# A nanobody against a DUF7123 domain protein

The starting design was a 126-residue nanobody (VHH) set against a DUF7123 domain-containing protein from Methanomicrobiales. All three CDRs and a little of the framework lay across the target's strands and an adjoining loop, with CDR3 reaching over to a helix.

Target sequence: MVSDLELQTTAYNSTQQRIINYLKAGVSSGTRFFKAKYIAKELGISSRAVGTNLALLAEKCLELEIVQWGYSTSTTWMVKARQYLN

Starting nanobody: EVQLVESGGGLVQPGGSLRLSCAASGRGFEILDAAWYRQAPGKGRELVAGIDDDFDTDYADSVKGRFTISRDNAKNTLYLQMNSLRPEDTAVYYCVALIEDLSRRRGGFGLYDEYWGQGTLVTVSS

Every structure and binding effect described here was computed rather than measured. Numbering is sequential along each chain and follows no antibody scheme.

The binder's Asp33, Asp53 and Asp54 formed salt bridges with a pair of target lysines, Lys35 and Lys37. Its Val96 and Leu98 rested against target Trp69, while Leu47 and Asp58 met target Tyr71. Farther along CDR3, Phe109 nestled among target Tyr22, Ala25, Gly26 and Phe34, and Tyr112 leaned on target Phe33. Each step applied one or more replacements to the template, meaning the best design up to that point.

## CDR1 and CDR3 along the target's Thr31 to Lys35

Leu32Asn, in the binder's CDR1, left predicted binding about as it was. The leucine had lain against target Lys35, and the asparagine kept that contact while adding a hydrogen bond to it. The new bond may only have repaid the cost of taking an amide out of water. The starting design remained the template.

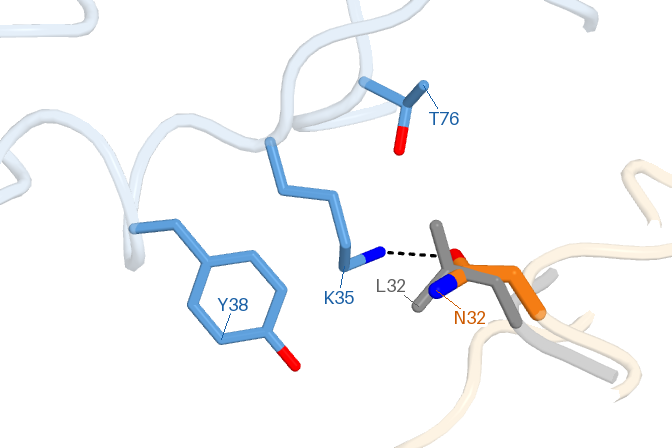
Leu32Asn, with the old side chain in gray, the new one in orange, and target Lys35, Tyr38 and Thr76 in blue. Dashes in these pictures mark polar contacts in a single prediction; the text counts only contacts that most of the models share.

With Asp113Trp swapped into CDR3, the binder ended up with much the same computed affinity as the template. The aspartate's salt bridge to target Arg32 disappeared, and the tryptophan found no lasting partner. Elsewhere, binder Leu111 gained contact with target Thr31 and binder Leu32 left target Lys35. The salt bridge seemed dispensable, but the replacement offered no advantage and was not kept.

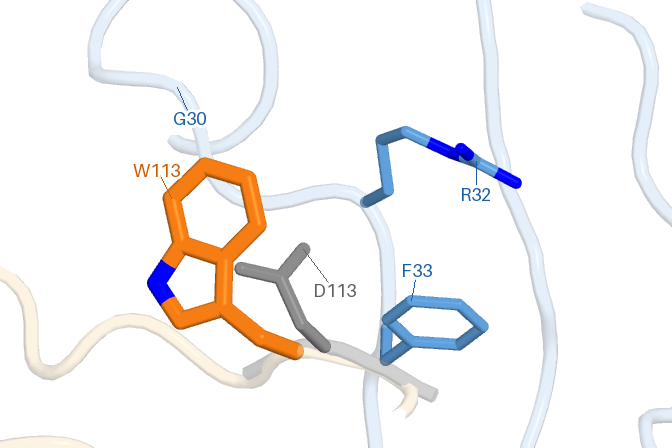
Asp113Trp beside target Gly30, Arg32 and Phe33.

When Gly110Pro was made in CDR3, recognition of the target was predicted to improve. The proline kept the glycine's backbone hydrogen bond to target Thr31, and its neighbour Leu111 settled against the same threonine. That packing had also appeared in the previous step without benefit, so a likelier explanation was that proline stiffened the loop in a shape suited to binding. This design became the template.

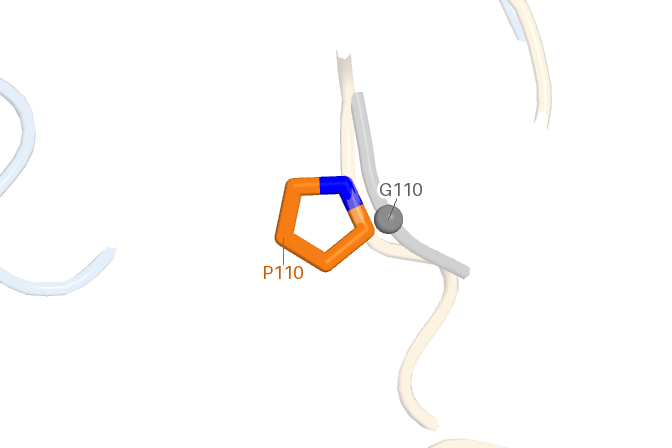
Gly110Pro in the binder, with no target residue near enough to be drawn.

## CDR2, facing target Tyr71 and Lys37

As a variant of the template, Asp58Glu was modelled as an about equally effective binder. The aspartate had touched target Tyr71 and Thr73 and hydrogen-bonded to the latter. The longer glutamate did the same and added bonds to target Ser72 and to the backbone of Ser72 and Thr73. Competition from water and the cost of ordering a more flexible side chain may have cancelled the gain, and Asp58 stayed.

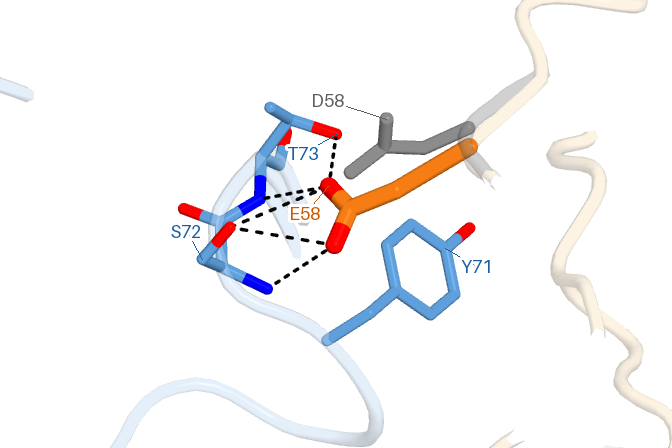
Asp58Glu with target Tyr71, Ser72 and Thr73.

For Asp54Pro, predicted affinity fell below the template's. The salt bridge to target Lys37 was lost with no steady contact in its place, and binder Asp53 gave up its hydrogen bond to target Tyr38. Binder Asp52 picked up a salt bridge to target Lys35 and a hydrogen bond to Thr75, which apparently did not compensate. The missing charge was a plausible cause, though proline could also have strained the loop.

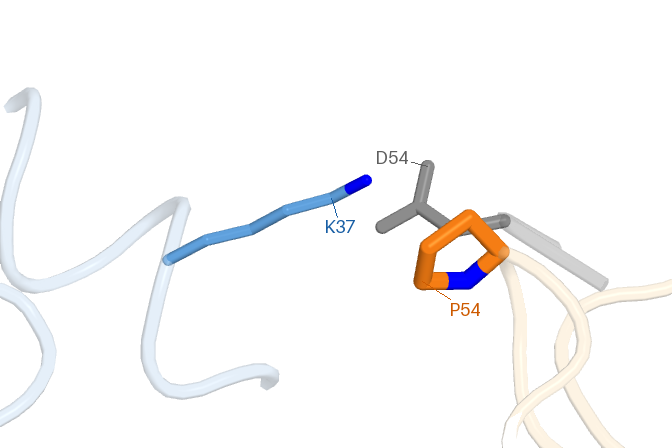
Asp54Pro and target Lys37.

Ile51Phe in CDR2 weakened the modelled binding. The isoleucine had only grazed target Tyr71, and the phenylalanine held no contact with the target. The losses came elsewhere: hydrogen bonds from binder Tyr37 to the backbone of target Gly70 and from binder Asp53 to target Tyr38, along with binder Leu111's contact with target Gly30. Such scattered changes suggested that the larger ring had altered how the nanobody sat. The template kept Ile51.

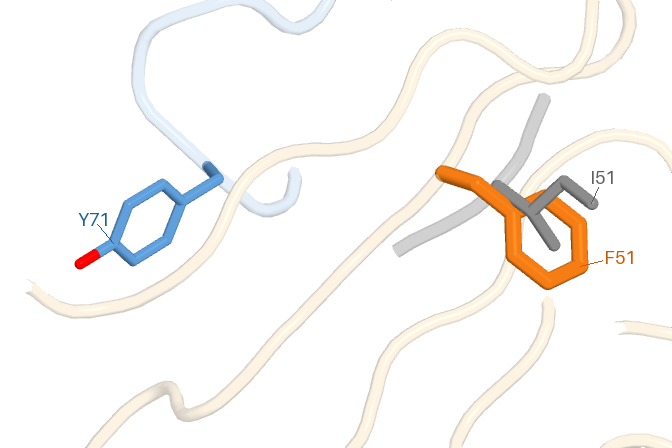
Ile51Phe shown with target Tyr71.

## Around target Trp69 and the lysine pair

Putting Glu114Phe into CDR3 gave a binder predicted to be weaker. The glutamate had rested on target Phe33 and hydrogen-bonded to Trp69, whereas the phenylalanine touched both rings without that bond. Binder Val96 and Leu98 also came away from Trp69, and binder Tyr37 lost its bond to target Gly70. The added ring appeared to disturb the existing packing around the tryptophan, whose indole NH is better served by an acceptor.

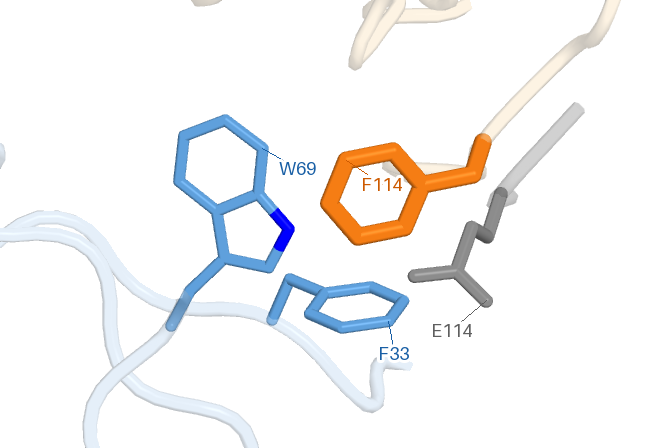
Glu114Phe next to target Phe33 and Trp69.

Once Asp33Phe was made in CDR1, computed recognition deteriorated sharply. The aspartate had formed a salt bridge with target Lys35, hydrogen-bonded to Thr76 and lain against Trp69. The phenylalanine kept only the Trp69 contact. Binder Glu114 went from hydrogen-bonding that tryptophan to merely touching it, binder Val96 lost it altogether, and the bond from binder Tyr37 to target Gly70 broke. A bulky nonpolar ring seemed poorly matched to this polar site.

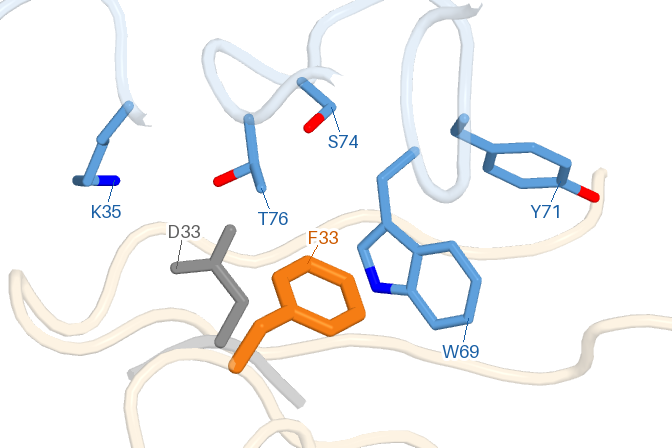
Asp33Phe among target Lys35, Trp69, Tyr71, Ser74 and Thr76.

The CDR2 variant Asp54Met was a weaker binder than the template in the prediction. Methionine only brushed target Lys37, where the aspartate had made a salt bridge, and a new hydrogen bond from binder Asp58 to target Ser72 did not make up the difference. Since methionine lacks proline's backbone restrictions, the two replacements at this position together pointed to the lost charge as their common problem.

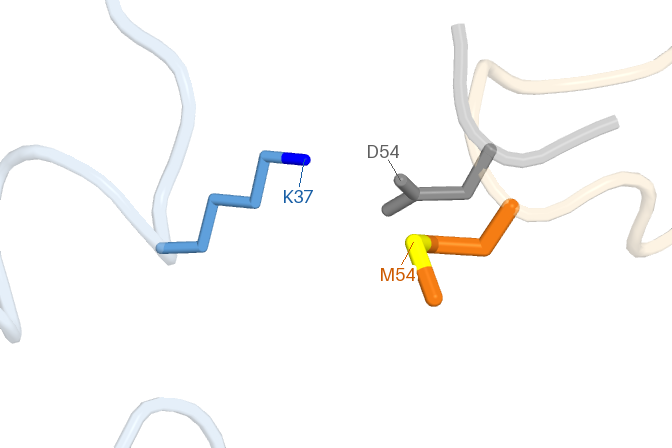
Asp54Met alongside target Lys37.

For Asp33Ser+Pro110Ala, expected affinity was diminished relative to the template. Serine made only glancing contact with target Trp69 and lost the links to Lys35 and Thr76, although binder Asp52 took up a salt bridge with that lysine. Alanine preserved the backbone hydrogen bond to target Thr31 but presumably left CDR3 more flexible. Either replacement could have contributed, and neither was carried forward.

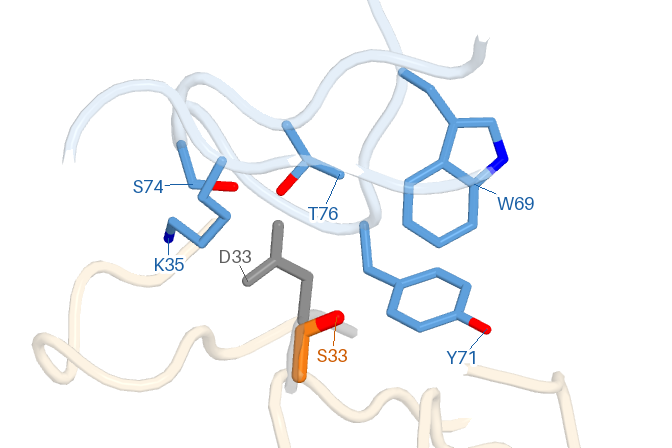
Asp33Ser with target Lys35, Trp69, Tyr71, Ser74 and Thr76.

Asp33Lys in CDR1 greatly weakened predicted binding. The nanobody could not be placed on the target with any confidence, so there were no new contacts to interpret. Reversing the charge would have set a long, positive side chain where the aspartate had paired with target Lys35, making repulsion a reasonable inference.

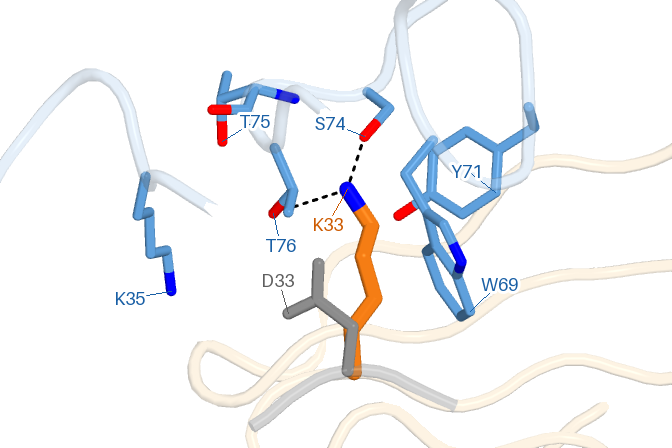
Asp33Lys, drawn with target Lys35, Trp69, Tyr71, Ser74, Thr75 and Thr76.

With Asp52Glu+Glu114Pro swapped in, the binder came out weaker in the model. Its Asp52 had scarcely reached target Lys35 and Tyr71, while the glutamate made a salt bridge to Lys35 and hydrogen bonds to Thr75, including its backbone. Against that, binder Asp54 lost its bridge to target Lys37, and Pro114 kept contact with target Phe33 but lost the hydrogen bond to Trp69. That last loss echoed Glu114Phe, though the two replacements here could not be separated.

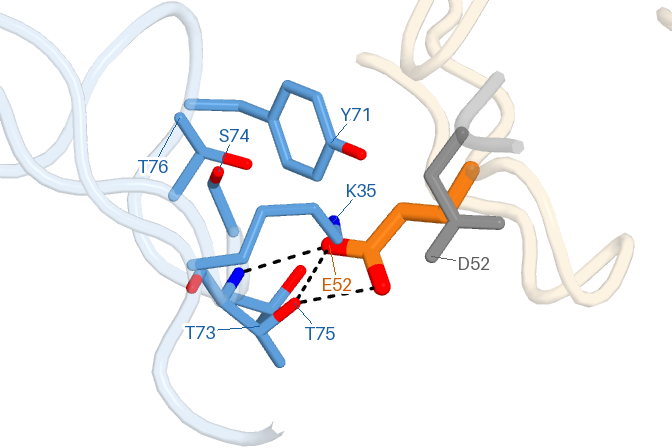
Asp52Glu near target Lys35, Tyr71 and Thr73 through Thr76.

## The target's loops and the Phe33 and Tyr38 surface

When Asp58Leu+Leu111Tyr was introduced, recognition was predicted to worsen. Leu58 lay along target Tyr71, Ser72 and Thr73 but could not supply the aspartate's hydrogen bond to Thr73. Tyr111 touched target Gly30 alone, where the leucine had also reached Thr31. Binder Val96 lost target Trp69, although binder Glu114 now leaned on it and binder Arg106 met target Ser29. The cost could have arisen at either position, and the template still carried only Gly110Pro.

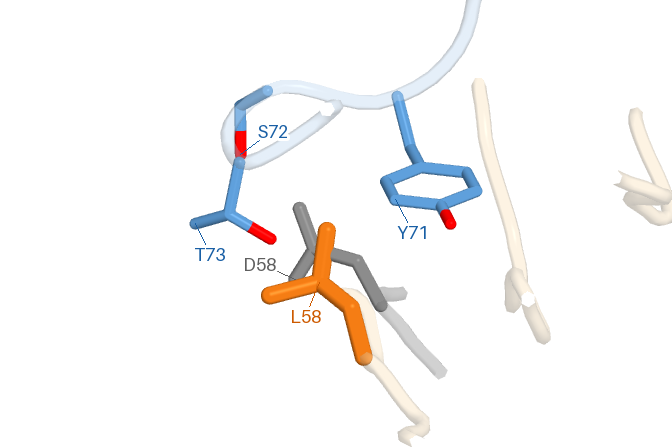
Asp58Leu beside target Tyr71, Ser72 and Thr73.

As a variant of that template, Gly28Ser+Tyr112Leu was computed to be a stronger binder. Position 28 in CDR1 had no stable target contact before or after, and Leu112 sat on target Phe33 as the tyrosine had. Much of the change centred on target Tyr38, which gained packing from binder Leu32 and Glu100 and now hydrogen-bonded to Glu100 instead of binder Asp53. Binder Pro110 lost its backbone bond to target Thr31, and binder Leu111 left target Gly30. The smaller residue at 112 may have let CDR3 resettle, but a contribution from Ser28 could not be excluded. Both entered the template.

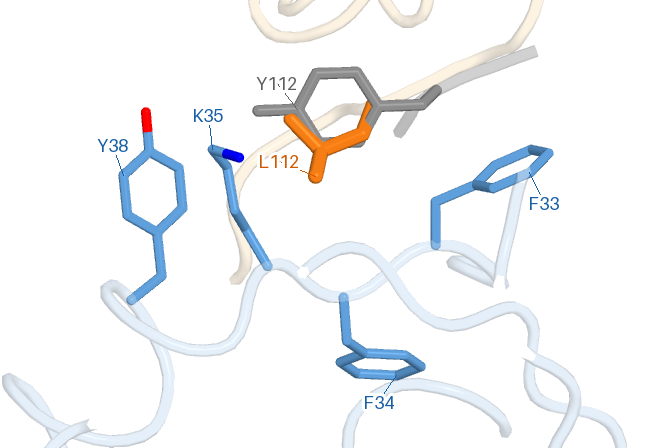
Tyr112Leu with target Phe33, Phe34, Lys35 and Tyr38.

For Leu112Ile, predicted affinity improved over the new template. The leucine had lain on target Phe33, and the isoleucine reached both Phe33 and Tyr38. Binder Asp33 gained a hydrogen bond to target Ser74, binder Leu47 met target Gly70, and binder Asp58 moved its hydrogen bond from target Thr73 to Ser72, while binder Leu32 left Tyr38. Because the two side chains are isomers, shape was the likely explanation, with branching nearer the backbone fitting the two rings better. Ile112 was carried forward.

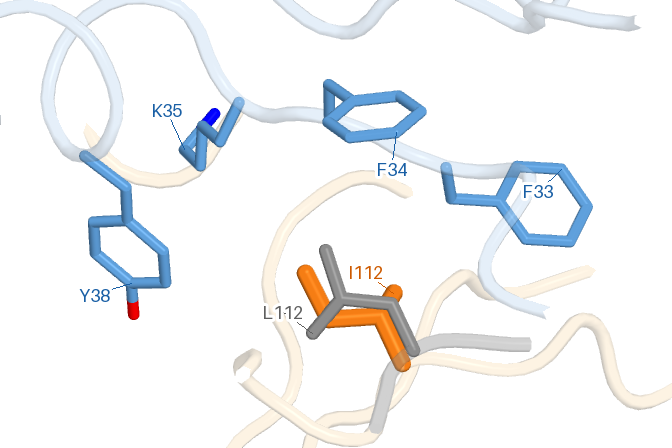
Leu112Ile with target Phe33, Phe34, Lys35 and Tyr38.

## CDR3 and the target's helices

Phe109Asp in CDR3 weakened modelled binding by a large margin. The phenylalanine had covered target Tyr22, Ala25 and Gly26 on the helix and Phe34 on the neighbouring strand. The aspartate made no persistent contact, and binder Asp33 also lost its bond to target Ser74. This largely nonpolar patch presumably rewarded burial of a ring and offered little to a small, charged group.

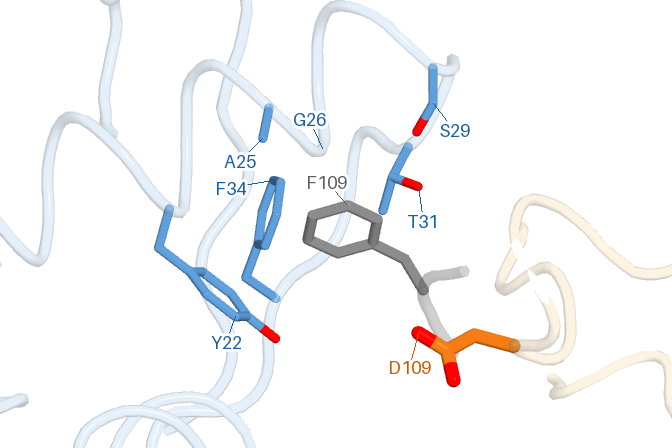
Phe109Asp with target Tyr22, Ala25, Gly26, Ser29, Thr31 and Phe34.

Swapping in Leu32Asn+Phe109Asp left the binder with lower predicted affinity than the template. Asn32 again added a hydrogen bond to target Lys35. Asp109 gave up the phenylalanine's patch, but this time hydrogen-bonded to target Tyr22 and touched Tyr38. Binder Arg106 moved from target Gly30 onto Tyr22 and Gly26, and binder Leu47 lost target Gly70. The arginine's partial covering of the vacated patch might explain why the drop was milder than with Phe109Asp alone. The pair was not kept.

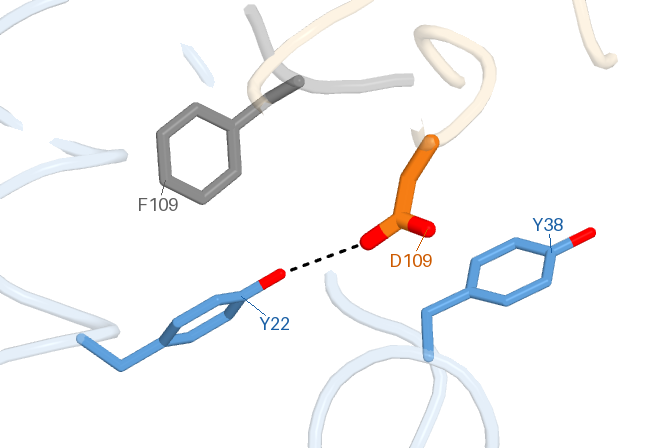
Phe109Asp with target Tyr22 and Tyr38, the old binder laid onto the new pose.

When Ile112Phe was made, computed recognition deteriorated severely. The phenylalanine touched target Phe33 and Tyr38, just as the isoleucine had. Binder Asp33 lost its hydrogen bond to target Ser74, and binder Asp58 regained one to target Thr73. These contacts did not explain so large a fall, although a poor fit for a ring here would agree with the earlier gain in the step that removed Tyr112. The template was left unchanged.

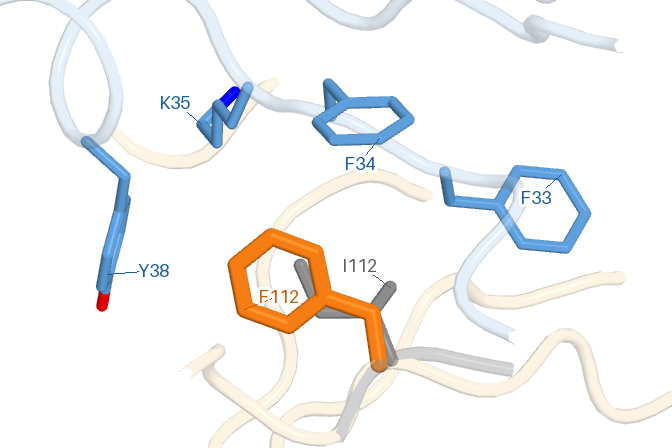
Ile112Phe beside target Phe33, Phe34, Lys35 and Tyr38.

## The interface as a whole

The best design was Gly28Ser+Gly110Pro+Tyr112Ile. It was predicted to bind far better than the starting nanobody, with moderate confidence in the modelled interface.

Final nanobody: EVQLVESGGGLVQPGGSLRLSCAASGRSFEILDAAWYRQAPGKGRELVAGIDDDFDTDYADSVKGRFTISRDNAKNTLYLQMNSLRPEDTAVYYCVALIEDLSRRRGGFPLIDEYWGQGTLVTVSS

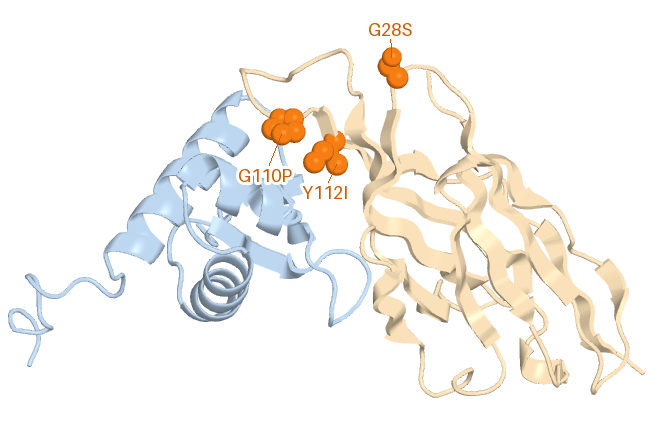
The whole final complex, with the target in pale blue, the binder in pale orange and the side chains that differ from the start as orange spheres.

The predictions favored a binder that met the target's lysines with acidic side chains. Asp33 was the clearest case, pairing with target Lys35 and hydrogen-bonding to Ser74 and Thr76, and a ring or a positive charge there was very costly. Binder Asp53 bridged both lysines, though it was never varied. Aspartate was also preferred to proline or methionine at 54, even though its salt bridge was not among the final contacts.

On the target's aromatic surfaces, the predictions favored phenylalanine over aspartate at binder position 109, a compact, branched isoleucine at 112, and a hydrogen-bond acceptor such as glutamate at 114. Binder Val96 and Leu98 supplied nonpolar packing on target Trp69, as Leu47 did on target Tyr71, and proline at 110 probably helped by shaping CDR3. The replacements to avoid were those that stripped the acids from 33 or 54, put an acid at 109, or introduced phenylalanine at 33, 51, 112 or 114. Extra hydrogen bonds from 32 or 58 brought no predicted gain by themselves.